Fitting a minibinder to a TrmB N-terminal domain

This site posed a mixed chemical problem: arginines and small polar side chains on the target's helices lay alongside strands bearing tyrosines and a valine. A binder had to cover nonpolar surface while compensating polar groups for the water they lost. The target was an archaeal protein containing a TrmB transcription regulator N-terminal domain, and the binder was a helical minibinder of 80 residues.

Target sequence: MDFLDLEDKEDLEIIFEVFDLNSLQREIFRELEENKLTVQEIADRVDRNRSTAQRALQEMIDKDILMREGKTDKTVYYIYTTLPVSELKEVTLEAIDSWHREVKNKLD

Starting binder: MELSLEEYIRRLRRLVDELERAVEEQKETGNEEALFAAFGEVQEFLDEYVYEDTEDNPEIQELDDRLNEYEKYVIALADQ

Predicted starting complex, target first:
């Protein structure tokens, strides 16, 4: 089964598969690894429309792989960041453990 | 999505038009509070109504382009 072949996969590729990120969302994540960016900055970096980037970001927030910070001094706009990779590894391992328990219960 | 595409565009256009007017007012009078409030309303709308796949819609592309220009202005002003 090829989904179980981890020999050549990077840590992030495993995380992306468990979080079910599409190619755009994987590109967004990589841009945010070392940067805090607005929606417009993200859209520019990935060469997509603002609304397309916004949708991808909202899905990633809903999946708990990103977070955002509101700037409130004079106005509200959002800066996006990733969760720490160490935290994402922990969540990924817990998800796999949970899936294993579910499969075991179903196949008994 | 909770809104039809037509309703989404109509509301977004109204908000971007109001933002444009607030930008012009700020340039003439210095009124930053109205400008920042108008920008906040756009952000709340985009947060609440996430519309799927708009890449090939020319009206949305036009509105996104206008919004991006005004956003750059607002952020530059807020960061002063």
């Amino acid at each position: 089964m090829d989904f179980l072949d981890l020999e050549d996969k990077e840590d992030l590729e495993i995380i992306f598969e468990v979080f079910d990120l599409n190619s755009l969302q994987r590109e967004i994540f990589r841009e945010l690894e070392e940067n805090k960016l607005t929606v417009q900055e993200i859209a520019d970096r990935v060469d997509r429309n603002r609304s397309t980037a916004q949708r991808a970001l909202q899905e990633m927030i809903d999946k708990d792989i990103l977070m955002r910070e509101g700037k409130t001094d004079k106005t509200v706009y959002y800066i996006y960041t990733t969760l720490p990779v160490s935290e994402l590894k922990e969540v990924t391992l817990e998800a796999i453990d949970s899936w294993h328990r579910e499969v075991k219960n179903k196949l008994d | 999505m909770e809104l039809s595409l037509e309703e989404y565009i109509r509301r977004l256009r109204r908000l971007v038009d109001e933002l444009e007017r607030a930008v012009e007012e700020q340039k003439e009078t210095g009124n930053e509070e109205a400008l920042f409030a108008a920008f906040g309303e756009v952000q709340e709308f985009l947060d609440e109504y996430v519309y799927e796949d708009t890449e090939d819609n020319p009206e949305i592309q036009e509105l996104d382009d206008r919004l991006n220009e005004y956003e750059k202005y607002v952020i530059a002003l807020a960061d002063q």

All structures and binding outcomes here were computer predictions, not measurements. Each round made substitutions in the best binder so far, called the reference.

1. Predicted binding verdict for L77M in the binder: steady. On helix 3, leucine and methionine alike only grazed the target's Lys74, so exchanging one hydrophobic side chain for another probably had little to act on. The reference stayed.

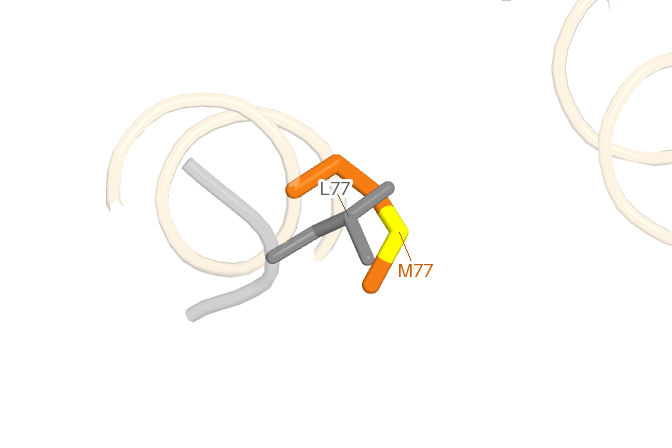
L77M, with no target residue near enough to draw; close-ups show the old side chain in gray, the new one in orange and target residues in blue. Here and below, any dashes link polar atoms that lie close in one sampled model; only those that persist from model to model count as bonds in the text.

2. With V50A in place, the reference was matched as a predicted binder, and it was retained. Val50, in the loop between helices 2 and 3, had rested against the target's Arg55 and Gln58. Alanine reached only Arg55, suggesting that valine's extra bulk contributed little.

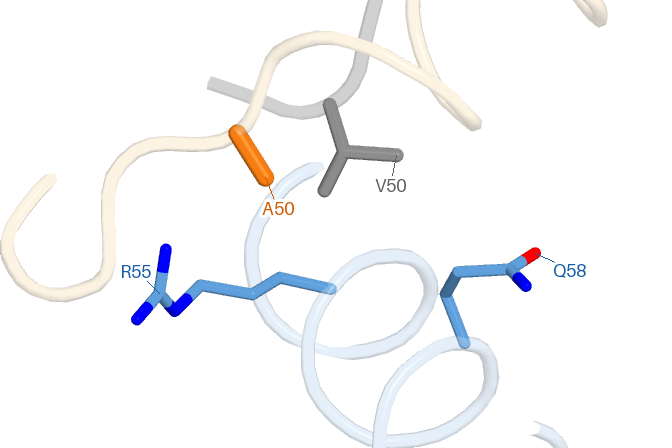
V50A beside target Arg55 and Gln58.

3. When Q61S was introduced, modelled binding held steady. Neither glutamine nor the shorter serine at this helix 3 position did more than brush the target's Asn49, and the substitution was dropped.

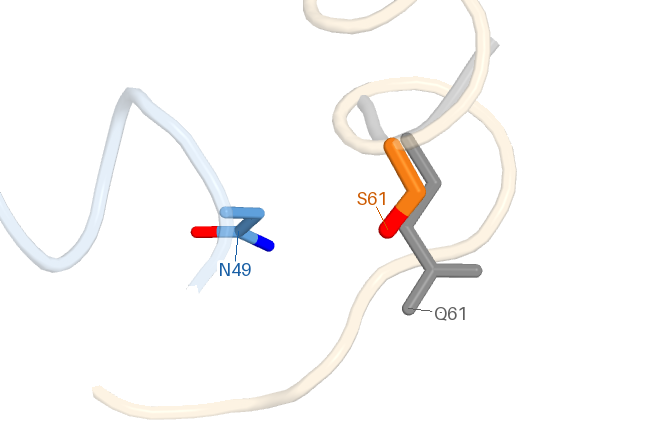
Q61S with target Asn49.

4. Summary for D47I with T54A: a predicted improvement, and the new reference. On helix 2, Asp47 had formed a salt bridge with the target's Arg68, whereas isoleucine lay against both Arg68 and Tyr78. In the loop, alanine gave up Thr54's hydrogen bond to target Ser51, and the binder's Asp64 also lost a bond to that serine. Nonpolar contact with the tyrosine ring and the arginine's hydrocarbon stem may have outweighed these losses, although neither substitution was tested alone.

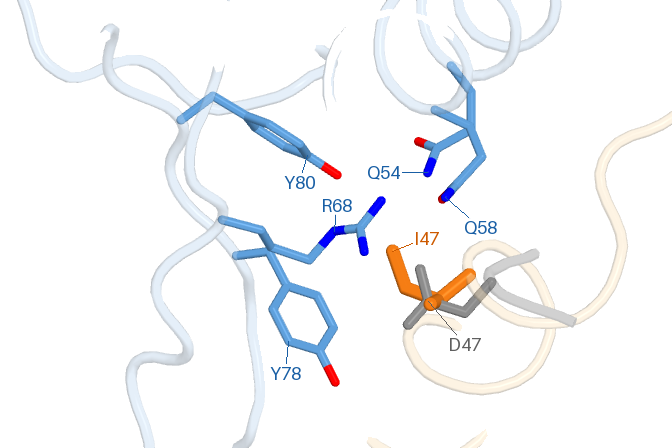
D47I among target Gln54, Gln58, Arg68, Tyr78 and Tyr80.

5. The Q43K variant was judged detrimental to predicted binding and discarded. Gln43 on helix 2 had nestled against the target's Val76, Tyr77 and Tyr78. Lysine brought a positive charge close to target Arg50, making repulsion a likely cause. The binder's Phe39 also lost touch with target Tyr77, and its Glu55 lost contacts with target Asn49 and Thr52.

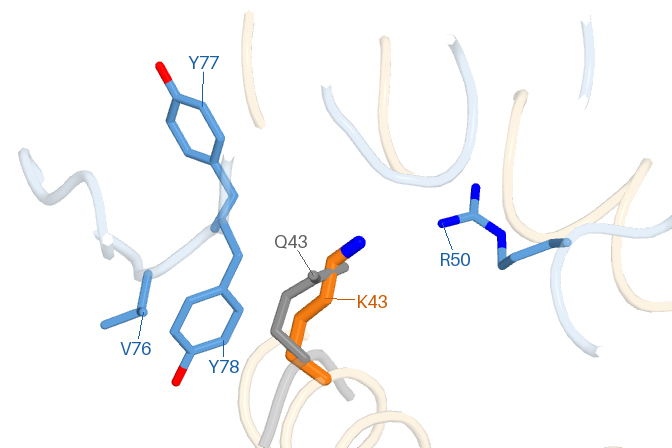
Q43K with target Arg50, Val76, Tyr77 and Tyr78.

6. The computed verdict on Y51F with D79S was unchanged binding, so neither was kept. Either aromatic ring at loop position 51 merely skimmed the target's Arg55. Asp79 on helix 3 was only marginally in contact with target Tyr77 in this reference, and serine had no lasting partner. The binder's Glu52 stopped leaning on target Arg55, at no evident cost.

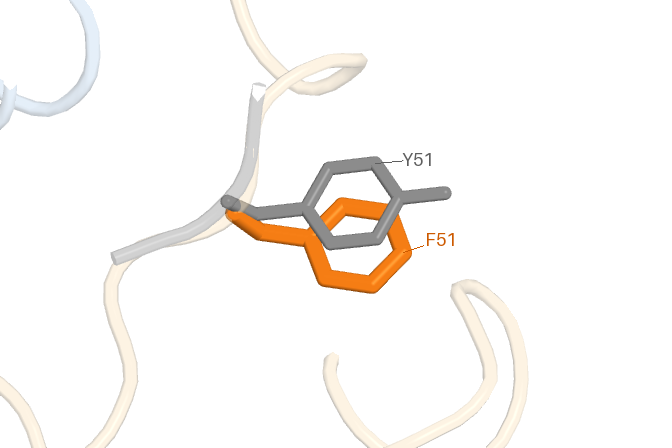
Y51F, with no target residue close enough to be shown.

7. With E55T made, the variant was expected to bind about as well as the reference, which stood. Loop residue Glu55 had made a salt bridge to the target's Arg48 and hydrogen bonds to its Asn49 and Thr52, and threonine kept none of them. The binder's Glu52 and Asp64 lost contacts too. New interactions may have compensated: binder Glu44 bonded to target Tyr78, the backbone of binder Leu46 bonded to target Gln54, and binder Tyr51 met target Ser51.

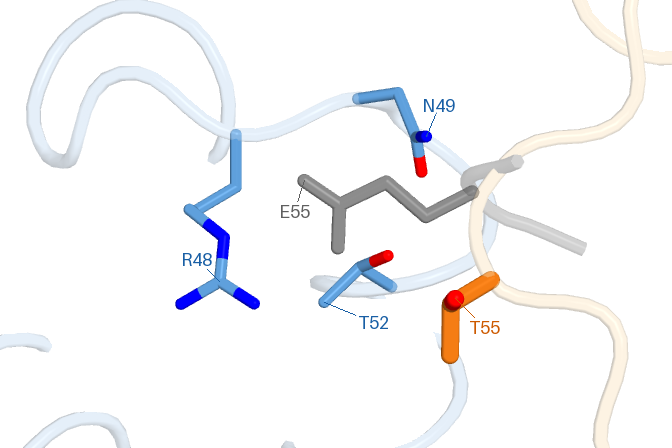
E55T near target Arg48, Asn49 and Thr52.

8. When I47R and K72L went into the reference, predicted binding declined, and both were rejected. Arg47 preserved isoleucine's contacts with the target's Arg68 and Tyr78 and added a hydrogen bond to the tyrosine, but it set one positive charge beside another. On helix 3, leucine lost Lys72's contact with target Gln40. Either change could have been responsible.

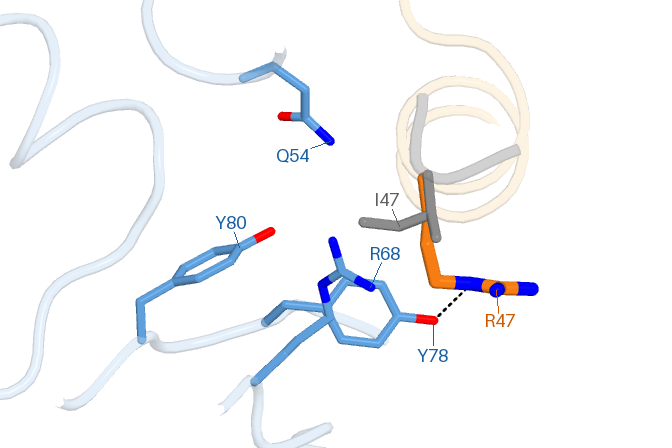
I47R with target Gln54, Arg68, Tyr78 and Tyr80.

9. V50P amounted to an improvement in modelled binding and was carried forward. Valine had touched the target's Gln54, Arg55 and Gln58, while proline touched only Arg55. On the binder's helix 2, Phe36 moved from target Lys74 and Thr75 to Val76, Gln43 bonded to the backbone of that valine, and Leu46 settled against target Gln54. Since alanine had also trimmed local contacts without benefit, proline's restricted backbone plausibly helped by changing how the neighbouring helix sat.

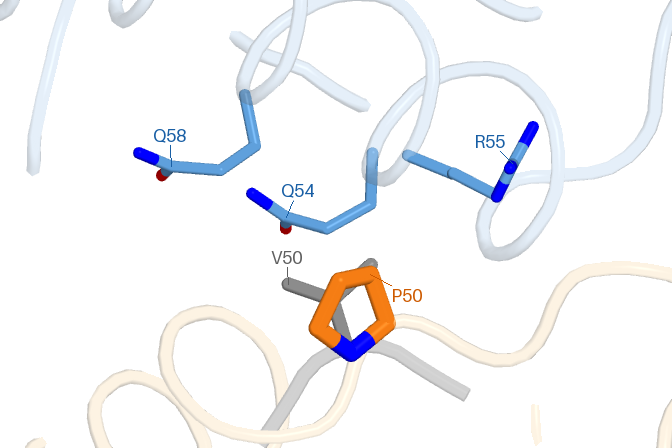
V50P beside target Gln54, Arg55 and Gln58.

10. The variant carrying A54D and K72G was rated strongly detrimental to predicted binding and set aside. Asp54 exchanged alanine's backbone hydrogen bond to the target's Asn49 for a bond to its Ser51. Gly72 hardly reached target Gln40, where lysine had rested, and glycine also tends to destabilize helices. The helix 2 contacts gained in round 9 reverted. The blame could not be divided between the two substitutions.

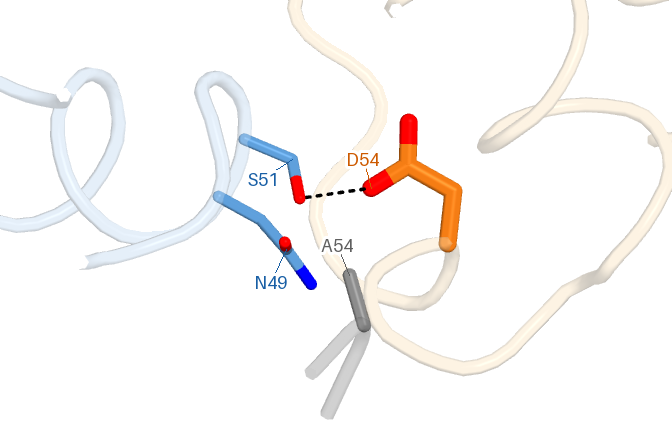
A54D with target Asn49 and Ser51.

11. Predicted binding verdict for E55N with D79N: much worse, leaving the reference in place. Asn55 still hydrogen-bonded to the target's Asn49 and Thr52 but lacked the salt bridge to its Arg48. Asn79 lost the hydrogen bond that Asp79 made to target Tyr77 in this reference, and helix 2 again reverted. Removing two negative charges opposite an arginine-rich surface may have hurt. However, each had been removed harmlessly from an earlier reference, so charge alone was an incomplete explanation.

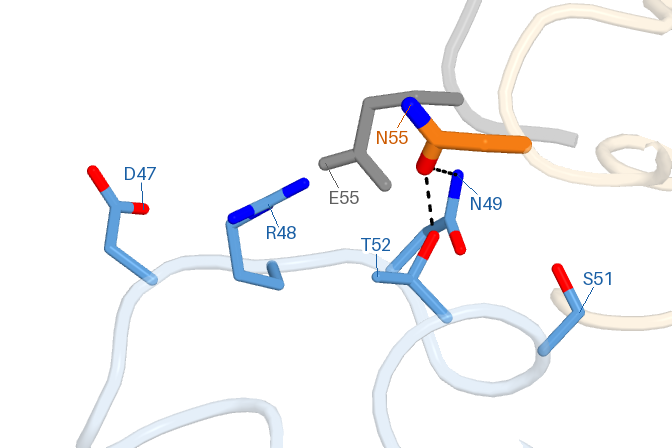
E55N among target Asp47, Arg48, Asn49, Ser51 and Thr52.

12. With L12Y and Q61N installed, the reference was outperformed in predicted binding, and the variant replaced it. On helix 1, Leu12 had no persistent target contact, whereas tyrosine just reached the target's Arg50 and Ser51. Asn61 hydrogen-bonded to target Asn49, which glutamine and serine had only brushed. The binder's Ala54 and Asp64 gained contacts around target Arg50 and Ser51, though its Glu55 lost some with target Asn49. Asparagine may have offered an amide at a suitable distance, but its effect was not separated from the tyrosine's.

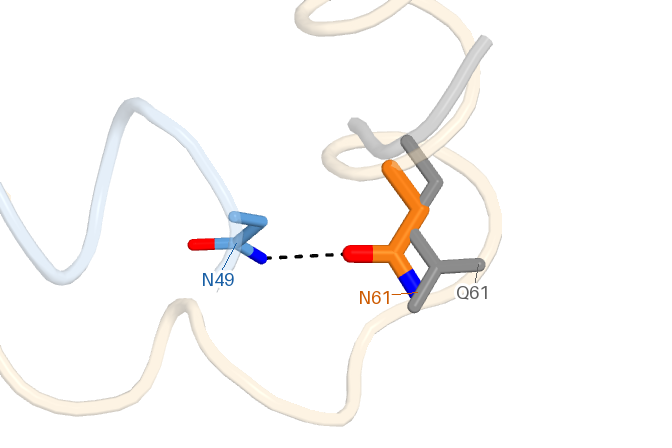
Q61N with target Asn49.

13. Summary for E52D with D64F: a large predicted setback, not adopted. In the loop, Asp52, a methylene shorter than glutamate, lost the salt bridge to the target's Arg55. On helix 3, Asp64 had hydrogen-bonded to the backbone of target Arg50 and Ser51 and to the serine side chain. Phenylalanine could only lie against Arg50, probably leaving those polar groups unsatisfied. A new salt bridge from binder Lys72 to target Asp44 did not rescue the pair.

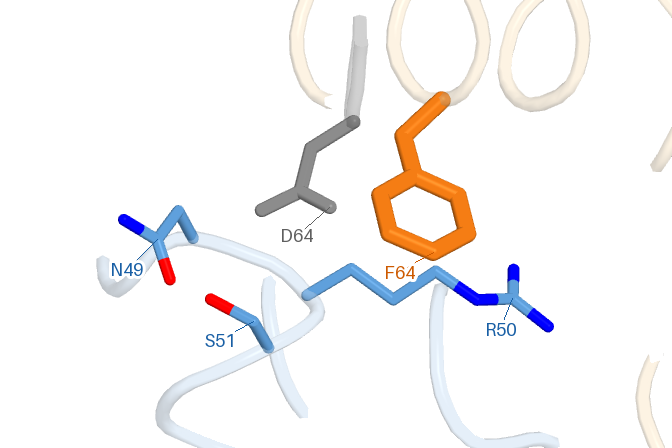
D64F beside target Asn49, Arg50 and Ser51.

14. The variant with L46T and Y51F came out as beneficial for computed binding and became the reference. Thr46 on helix 2 surrendered most of leucine's contact with the target's Gln54, while Phe51 bonded through its backbone to target Arg55, which tyrosine had only skimmed. The binder's Gln43 and Glu55 gained bonds to the target backbone at Tyr78 and Asn49 respectively, and its Tyr49 met target Ser51, although its Pro50 and Ala54 lost packing. This suggested a resettling of the loop. Y51F had been part of a neutral pair in round 6, so it could not simply be given the credit.

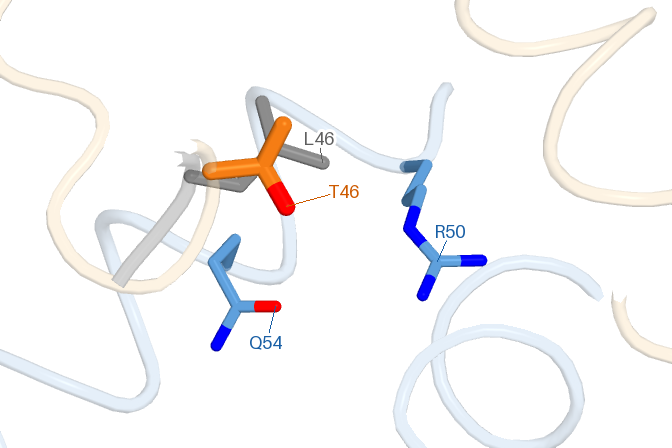
L46T with target Arg50 and Gln54.

15. When Y49T and D79M were introduced, modelled binding weakened, and the reference was kept. Threonine in the loop lost Tyr49's contact with the target's Ser51, and methionine did not replace Asp79's hydrogen bond to target Tyr77. The links from binder Gln43 to the target's Tyr78 backbone and from binder Glu52 to target Arg55 also broke, so the cost may have been spread across the interface.

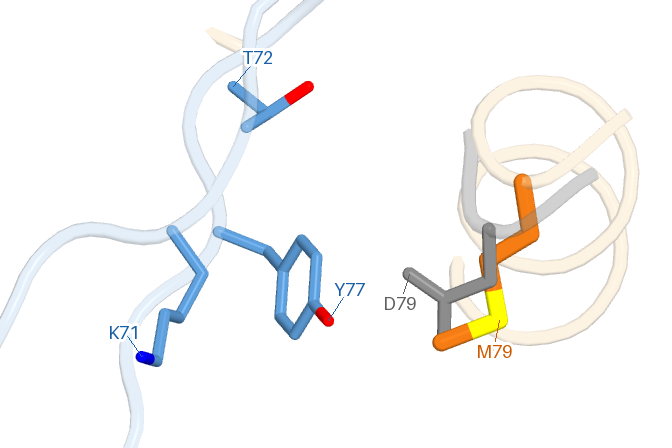
D79M near target Lys71, Thr72 and Tyr77.

16. With I47F and D64F made together, the reference remained by far the better predicted binder. The variant could not be placed reliably on the target, so its contacts were unknown. It replaced both the isoleucine lying against target Arg68 and Tyr78 and the aspartate bonded to target Arg50 and Ser51. D64F had now appeared in two large setbacks, which cast suspicion on it without isolating it.

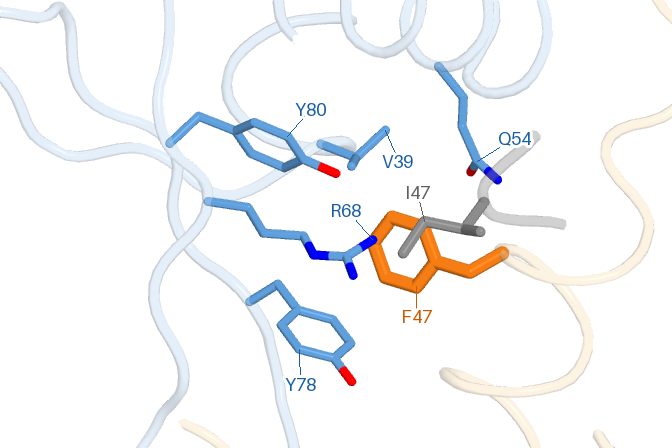
I47F among target Val39, Gln54, Arg68, Tyr78 and Tyr80.

The best design overall came from round 14 and carried L12Y, L46T, D47I, V50P, Y51F, T54A and Q61N. It was predicted to bind far better than the starting binder, with a confidently modelled interface.

Final binder: MELSLEEYIRRYRRLVDELERAVEEQKETGNEEALFAAFGEVQEFTIEYPFEDAEDNPEINELDDRLNEYEKYVIALADQ

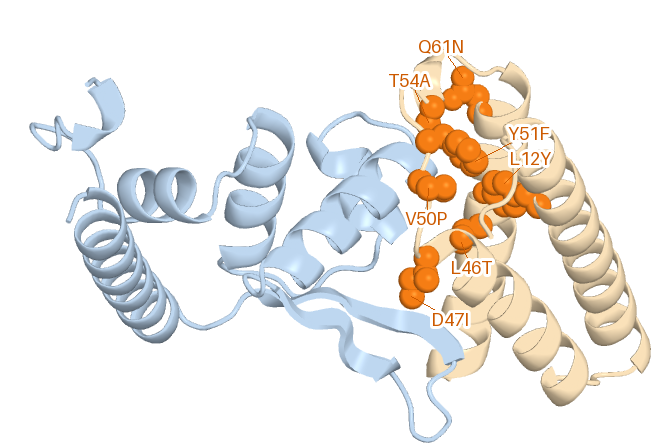
The whole final complex, with the target in pale blue, the binder in pale orange and side chains that differ from the start as orange spheres.

Against the target's strands, the predictions favored nonpolar packing supported by hydrogen bonds. The binder's Phe36, Phe39, Ile75 and Ala78 covered target Val76 and Tyr77, while a medium-sized aliphatic residue, binder Ile47, met target Arg68 and Tyr78. A neutral amide at binder position 43 bonded to the strand backbone, and the binder's Glu44 and Asp79 bonded to the tyrosines.

Against the polar part of the site, they favored acids and amides of suitable reach. The binder's Asp64 engaged target Arg50 and Ser51, its Asn61 met target Asn49, and its Asn68 and Lys72 rested on target Gln40. Binder Glu52, Glu55 and Glu71 paired with target Arg55, Arg48 and Arg50 respectively, though Glu55 had once been replaceable. Proline was preferred at binder position 50, the only gain traced to a single substitution.

The predictions disfavored lysine at binder position 43. On the weaker evidence of paired substitutions, they also argued against arginine or phenylalanine at 47, an aromatic ring at 64, aspartate at 52 or 54, and giving up Tyr49, Lys72 or a hydrogen-bonded Asp79 in the binder.